Designing a minibinder against the nuclease YajD

The target was the putative HNH nuclease YajD from Clostridium.

Target sequence: MAILYKCRRRGCMKLAEEDSKYCSLHKDIELQRYKEYKRNKRNDKEYKKVNDFYNTKEWTRLRDLMRSEYLGMCVVCWAKDKIEMLHTIHHVEEVRDNFDRRLDASNLIGLCSSCHKRVHDEYKKGVQQKKNMQKILFGLIRKFGEEFKRNTGGV

Starting binder sequence: MKLEKESEMEGVRIKLEIDLDKGYAEATSLEPISLEKIEKIAKKLADMPSFMRIIALKLKGKEPDEEILKIVKKIYEKHKKKYKIKAIKILN

Predicted structure:
Amino acid sequence: MAILYKCRRRGCMKLAEEDSKYCSLHKDIELQRYKEYKRNKRNDKEYKKVNDFYNTKEWTRLRDLMRSEYLGMCVVCWAKDKIEMLHTIHHVEEVRDNFDRRLDASNLIGLCSSCHKRVHDEYKKGVQQKKNMQKILFGLIRKFGEEFKRNTGGV
Amino acid sequence: MKLEKESEMEGVRIKLEIDLDKGYAEATSLEPISLEKIEKIAKKLADMPSFMRIIALKLKGKEPDEEILKIVKKIYEKHKKKYKIKAIKILN
């Protein structure tokens, strides 16, 4: 008994194939575009270096620790007096831009999907907007840490 | 380590108390809360990191009823194998 869904490509009115998010036409096109994109990025020397890092056990351990350090919360939402669960541990200075800080906990912030997208949108706007957002995020990391100390008796 | 924060979650004022040493989190609603909001909050807390073992919900001025307990049990059963959560409790 199959449930039929619309092709998820924006503007497409055809039905998705039984085991796919897309109709037959868009399924093949999107897969090939995705494969070519990934191949080109993986052959880039800088991209390979970054990709290899994200597959290390050192990163996995640090990421999991940082999720616990941020109590599973999005720090941006916390600063706005809202509790949202983090989705990503984000490098404020991106790994490609500063490889030496890739395992630096002070460079890591927990973000929900919405805030993570907003941060990347700001990074895309230009160098100054990226630096401004990074300054804000570093400030939030520091503020979260200070709140943490007060809540534990000010050690 | 014990942490306390009053904040908004799913549009509801809550007090979140976390005891990291015990893996215990308690969310107390500070205003009337709908069944829909109880479910959304419980789901979010059940997705907390692996350090959480027990999640407690304290519904201000409201005794647990059968419908609330069914919701909490369903969320617990879905998450217990994926995470190390040992219990999701309704207090009060």
């Amino acid at each position: 008994m199959a449930i039929l869904y619309k092709c998820r490509r924006r503007g497409c009115m055809k039905l998705a194939e039984e085991d796919s998010k897309y109709c037959s036409l868009h399924k093949d096109i999107e897969l090939q575009r995705y494969k070519e994109y990934k191949r080109n990025k993986r052959n880039d020397k800088e991209y390979k270096k970054v990709n290899d890092f994200y597959n290390t056990k050192e990163w996995t351990r640090l990421r999991d620790l940082m999720r616990s350090e941020y109590l599973g919360m999005c720090v941006v939402c916390w600063a706005k007096d809202k509790i949202e669960m983090l989705h990503t541990i984000h490098h404020v200075e991106e790994v490609r831009d500063n490889f030496d800080r890739r395992l630096d906990a002070s460079n890591l912030i927990g973000l929900c999907s919405s805030c993570h997208k907003r941060v990347h949108d700001e990074y895309k706007k230009g160098v100054q907007q990226k630096k401004n957002m990074q300054k804000i995020l570093f400030g939030l990391i520091r503020k979260f840490g200070e709140e943490f100390k007060r809540n534990t008796g000010g050690v | 380590m014990k942490l306390e924060k009053e904040s908004e979650m799913e549009g509801v004022r809550i007090k979140l108390e976390i005891d990291l040493d015990k893996g215990y989190a308690e969310a107390t609603s500070l205003e009337p809360i709908s069944l829909e909001k109880i479910e959304k909050i419980a789901k979010k807390l059940a997705d907390m990191p692996s350090f959480m073992r027990i999640i407690a919900l304290k519904l201000k001025g409201k005794e647990p009823d059968e419908e609330i307990l069914k919701i909490v049990k369903k969320i617990y059963e879905k998450h217990k194998k994926k995470y190390k959560i040992k219990a999701i409790k309704i207090l009060n």

All structures and outcomes described here were computed, and none was measured.

The first trial made the change E6I in the binder's first strand, and computed binding went up. Both Glu6 and Ile6 only grazed the target's Asp81, but binder Lys5 gained a hydrogen bond to the backbone of target Trp78. Removing a negative charge near Asp81 may have eased repulsion. This variant became the working design.

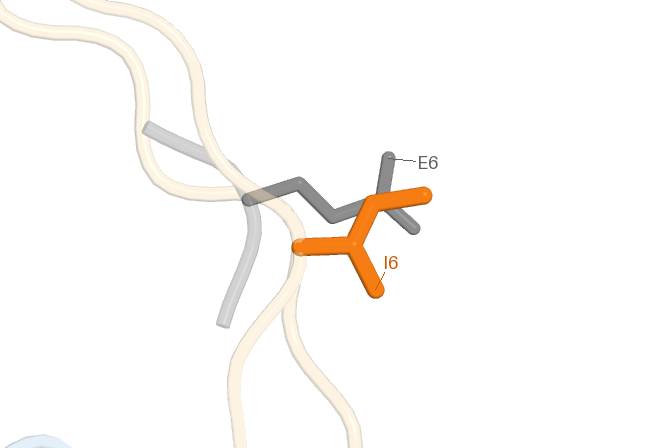
E6I is shown with the old side chain gray and the new one orange, with no target residue (blue in other close-ups) near enough to draw. Here and below, any dashes link polar atoms that lie close in one sampled model; the discussion ignores those that don't recur across predictions.

Next, K44W and M48Q in the first helix sent computed binding far down. Binder Lys44 had formed a salt bridge with target Glu84 and rested against Met85, while binder Met48 had brushed target Leu71 and Met85. The variant could not be placed reliably. Losing the charge pair was a plausible cause, though neither change was tested alone.

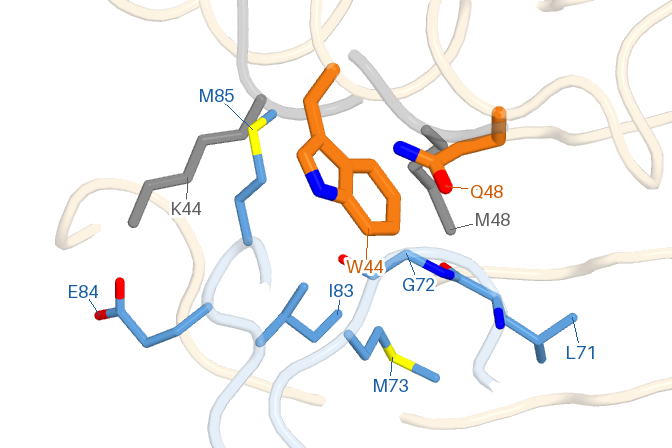
K44W and M48Q are shown near target Leu71, Glu84 and Met85.

With L16Y in the second strand and F51L in a loop, computed binding also fell sharply. Binder Leu16 had lain against target Ile83, and binder Phe51 against target Leu71. Both nonpolar contacts may have been disturbed, but no dependable model of the complex emerged to show how.

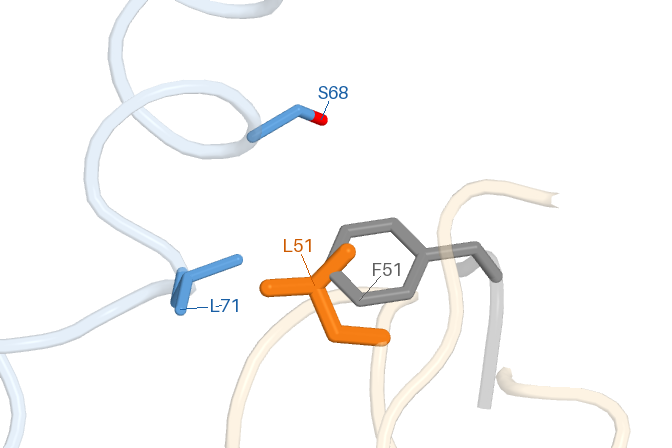
F51L is overlaid on the earlier pose beside target Ser68 and Leu71.

The fourth trial paired L20K in a loop with K43D in the first helix, and computed binding rose. Binder Leu20 had touched target Phe148, whereas Lys20 formed a salt bridge with target Glu69. Binder Leu3, Ile18 and Met48 also gained contact with target Leu71. Position 43 made no lasting contact in either form, so the new charge pair was the likelier contributor. Both changes were kept.

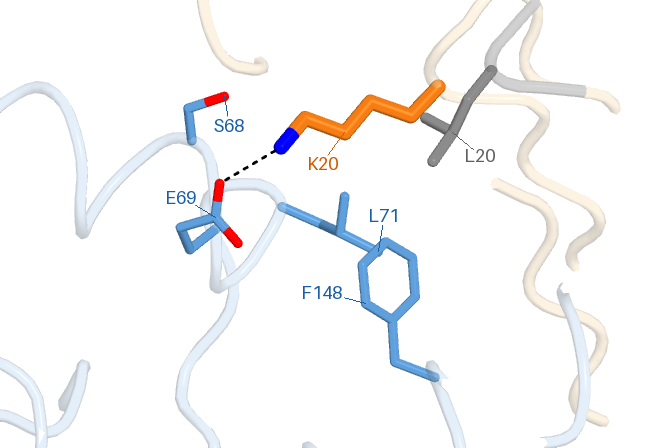
L20K is shown with target Ser68, Glu69, Leu71 and Phe148.

The loop change P49L, tried alone, drove computed binding far down. Binder Pro49 had nestled against target Arg67, Ser68, Leu71 and Gly72, where a helix gives way to a loop. The variant had no trustworthy placement, leaving it unclear why leucine fared badly in this version of the binder.

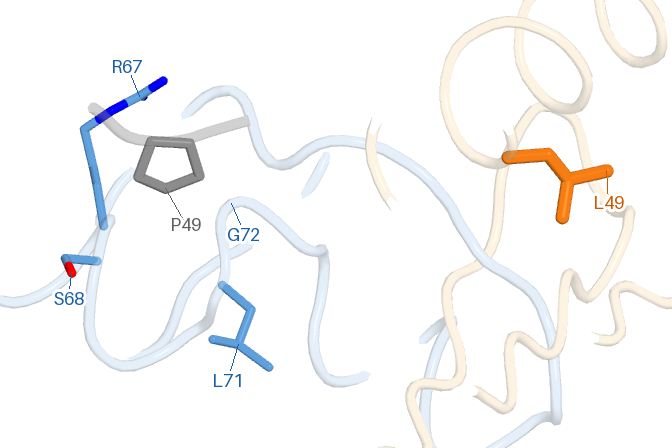
P49L is overlaid on the earlier pose beside target Arg67, Ser68, Leu71 and Gly72.

S7G, in the first strand, raised computed binding. Binder Ser7 had pressed against target Asp81, Lys82 and Ile83, while Gly7 only skimmed Asp81 and Ile83. Binder Met48 also lost its contact with target Leu71. Fewer contacts did not explain a gain, but glycine, having no side chain, may have let the strand sit more comfortably along this target loop. Gly7 joined the working design.

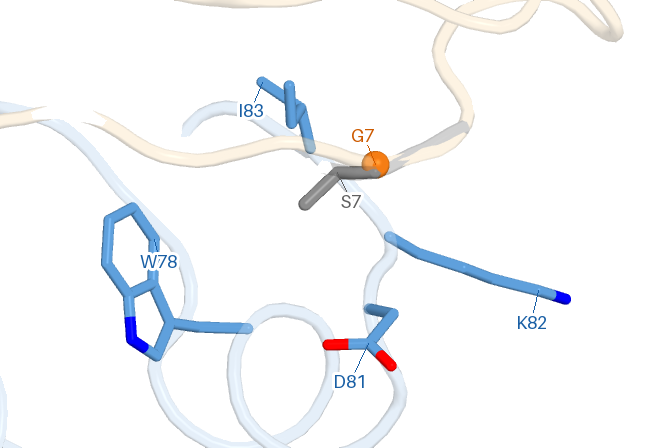
S7G is shown with target Trp78, Asp81, Lys82 and Ile83.

After E8Y and K20H, computed binding went down. In the binder's first strand, Tyr8 kept the hydrogen bonds Glu8 had made with target Asp81 and Ile83, which ran from backbone to backbone and needed no side-chain atoms. Binder His20 still touched target Leu71 but lacked lysine's hydrogen bond to Ser68 and salt bridge to Glu69. Histidine is shorter and usually uncharged, which probably suited that acidic site less well.

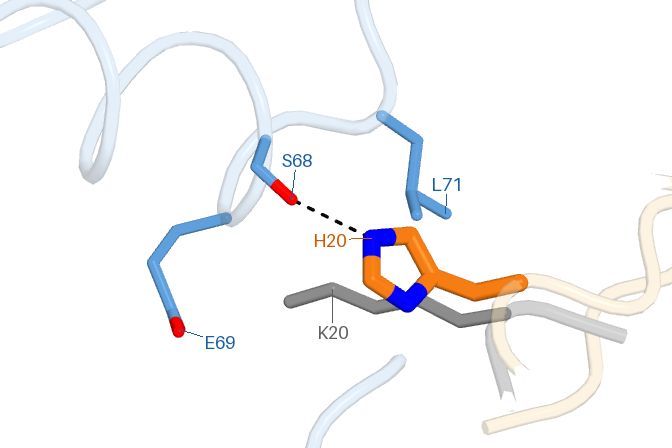
K20H is shown with target Ser68, Glu69 and Leu71.

The eighth trial combined G7Y with P49F, and computed binding dropped steeply. Binder Gly7 had sat near target Asp81 and Ile83, and binder Pro49 against the patch around target Leu71. Aromatic rings may have crowded either site, but the new complex was too uncertain to tell.

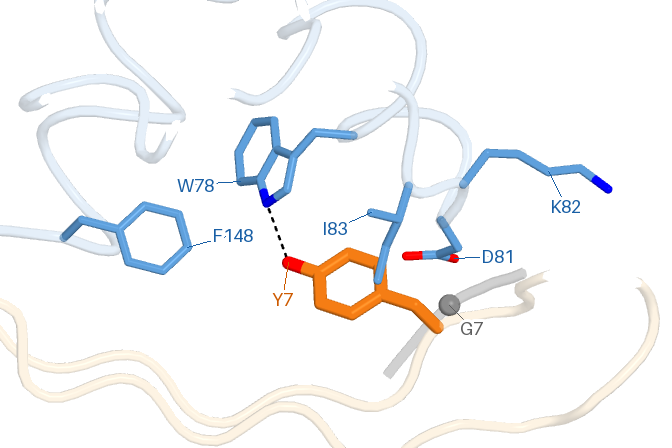
G7Y is shown with target Trp78, Asp81, Lys82, Ile83 and Phe148.

P49T left computed binding about level. Binder Thr49 only brushed target Arg67, Leu71 and Gly72, where proline had fitted closely, which suggested that those close contacts were dispensable. The working design kept Pro49.

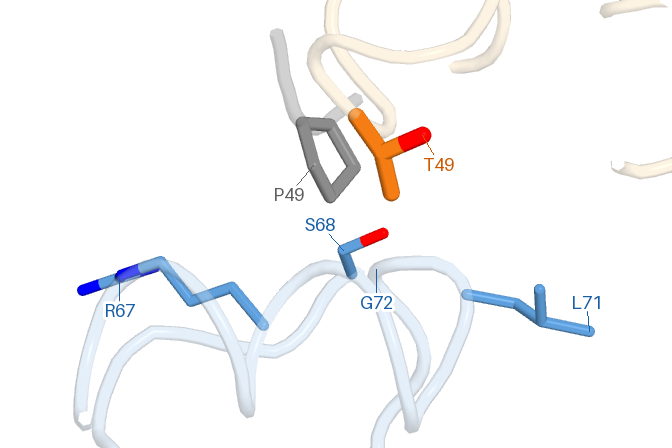
P49T is shown with target Arg67, Ser68, Leu71 and Gly72.

Two first-strand changes, K5R and M9I, lowered computed binding. Binder Arg5 preserved lysine's contacts with target Trp78 and its salt bridge to Asp81, and added another to Glu147. Binder Ile9, like Met9, leaned on target Ile83, but binder Ile14 lost its hold there. The branched side chain may have unsettled the packing around Ile83 by more than an extra salt bridge could repay.

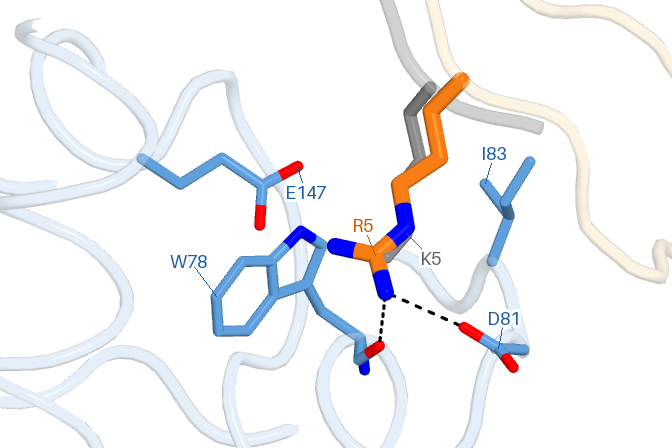
K5R is shown with target Trp78, Asp81, Ile83 and Glu147.

With F51I, computed binding was essentially unchanged, and the change was not kept. Binder Ile51 retained phenylalanine's contact with target Leu71 while giving up Ser68. An aromatic ring therefore seemed unnecessary for covering this nonpolar spot.

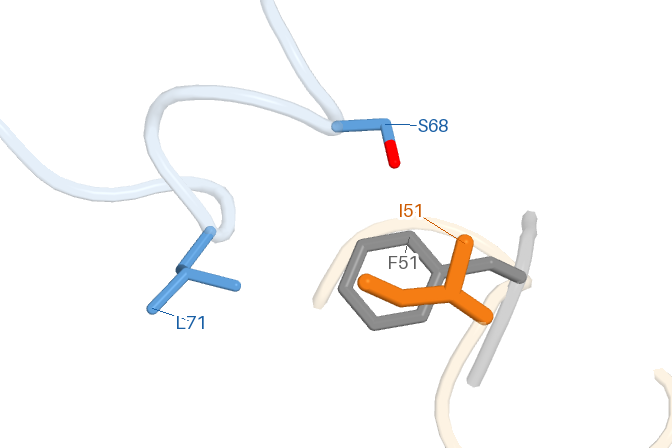
F51I is shown with target Ser68 and Leu71.

K5M and P49Y together took computed binding far down. Methionine could not supply the salt bridge from binder Lys5 to target Asp81, and tyrosine put a large ring where binder Pro49 had met target Leu71 and its neighbors. Either could have hurt, and no reliable structure was available to separate them.

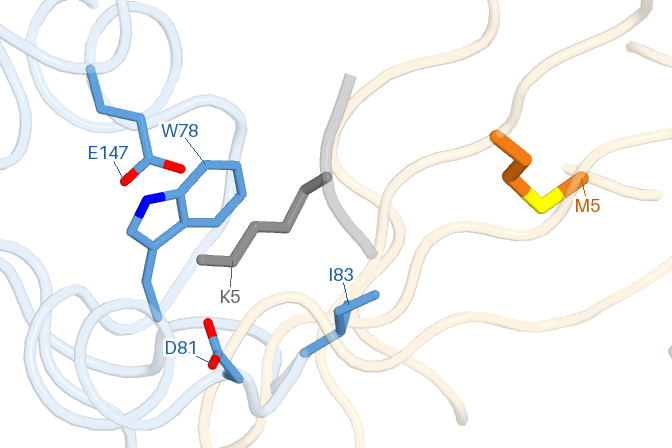
K5M is overlaid on the earlier pose beside target Trp78, Asp81, Ile83 and Glu147.

The thirteenth trial introduced E4M and K5P in the first strand, and computed binding declined. Binder position 4 stayed peripheral, grazing target Phe148 instead of Asn151. Binder Pro5 touched target Leu71, Met73 and Phe148 in place of lysine's partners Trp78 and Asp81. Binder Met1 also came away from target Phe148 and Thr152, and binder Pro49 from target Leu71. Proline has no charge or backbone NH, so it may have distorted the strand as well as removing polar bonds.

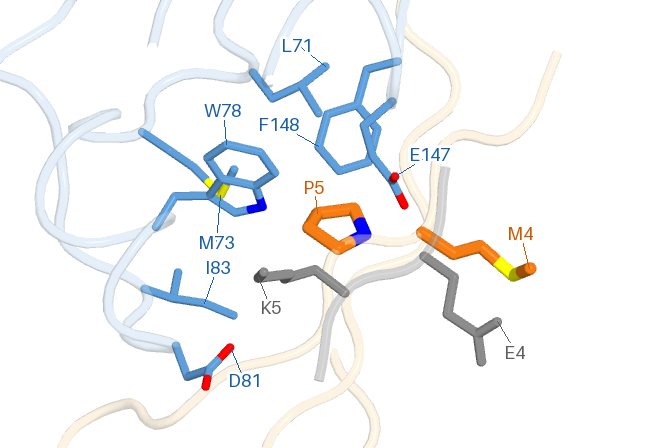
E4M and K5P are shown with target Leu71, Met73, Trp78, Asp81 and Phe148.

When G7F and M9W were tried, computed binding went down by a wide margin. Binder Phe7 contacted target Trp78, Asp81, Lys82 and Ile83, and binder Trp9 kept methionine's contact with Ile83. Yet that target residue lost its backbone hydrogen bond with binder Glu8 and its packing with binder Ile14 and Leu16. The bulky rings probably wedged the strands away from the target loop.

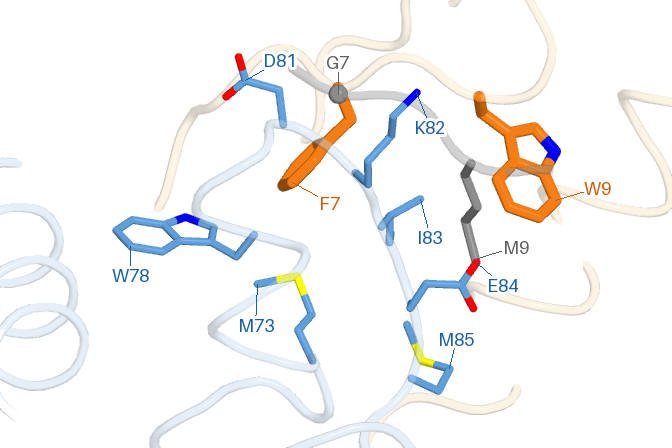
G7F and M9W are shown with target Trp78, Asp81, Lys82 and Ile83.

L3M in the first strand was combined with P49L, and computed binding went up. Binder Met3 kept leucine's contact with target Leu71 and also reached Phe148, as suits a longer, flexible nonpolar side chain. Binder Leu49 gave up proline's close fit and merely grazed target Leu71. Nearby, binder Asp47 gained contact with target Met85, and binder Met48 with target Gly72 and Ile83. P49L had fared badly before, so its effect apparently depended on context: Met3, the Gly7 adopted since, or both may have allowed a different fit. Both changes were kept.

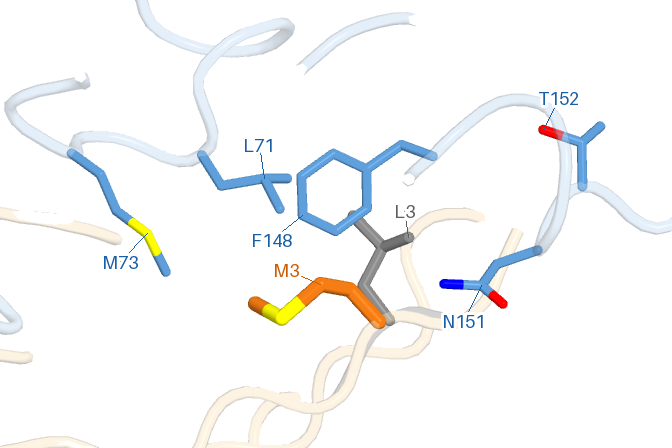
L3M is shown with target Leu71, Met73, Phe148, Asn151 and Thr152.

This last working design was the best overall. It carried L3M, E6I, S7G, L20K, K43D and P49L, its modelled interface was confident, and its computed binding was far above that of the start.

Final binder sequence: MKMEKIGEMEGVRIKLEIDKDKGYAEATSLEPISLEKIEKIADKLADMLSFMRIIALKLKGKEPDEEILKIVKKIYEKHKKKYKIKAIKILN

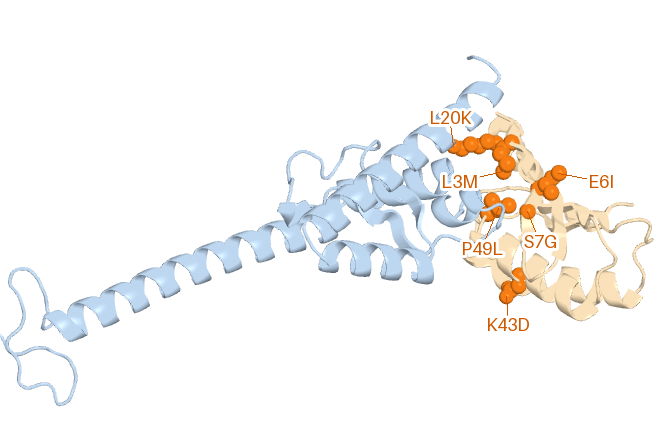
The whole final complex is shown with the target pale blue, the binder pale orange and side chains that differ from the start as orange spheres.

Overall, the predictions favored nonpolar cover for two target patches. Binder Met1, Met3, Ile18 and Phe51 covered the area around target Leu71 and Phe148, with isoleucine tolerated at position 51. Binder Met9, Ile14, Leu16 and Met48 surrounded target Ile83, while binder position 8 paired its backbone with target Asp81 and Ile83. Around these patches, the predictions favored lysines at binder positions 5, 20 and 44, facing target Asp81, Glu69 and Glu84 respectively, along with isoleucine over glutamate at binder position 6 and glycine at 7.

They disfavored variants that replaced those lysines, put proline in the first strand, or placed aromatic rings at binder positions 7, 9, 16 or 49, although each of these warnings came from paired changes. Added contacts were not favored when they came at the cost of the backbone pairing or the close packing around target Ile83.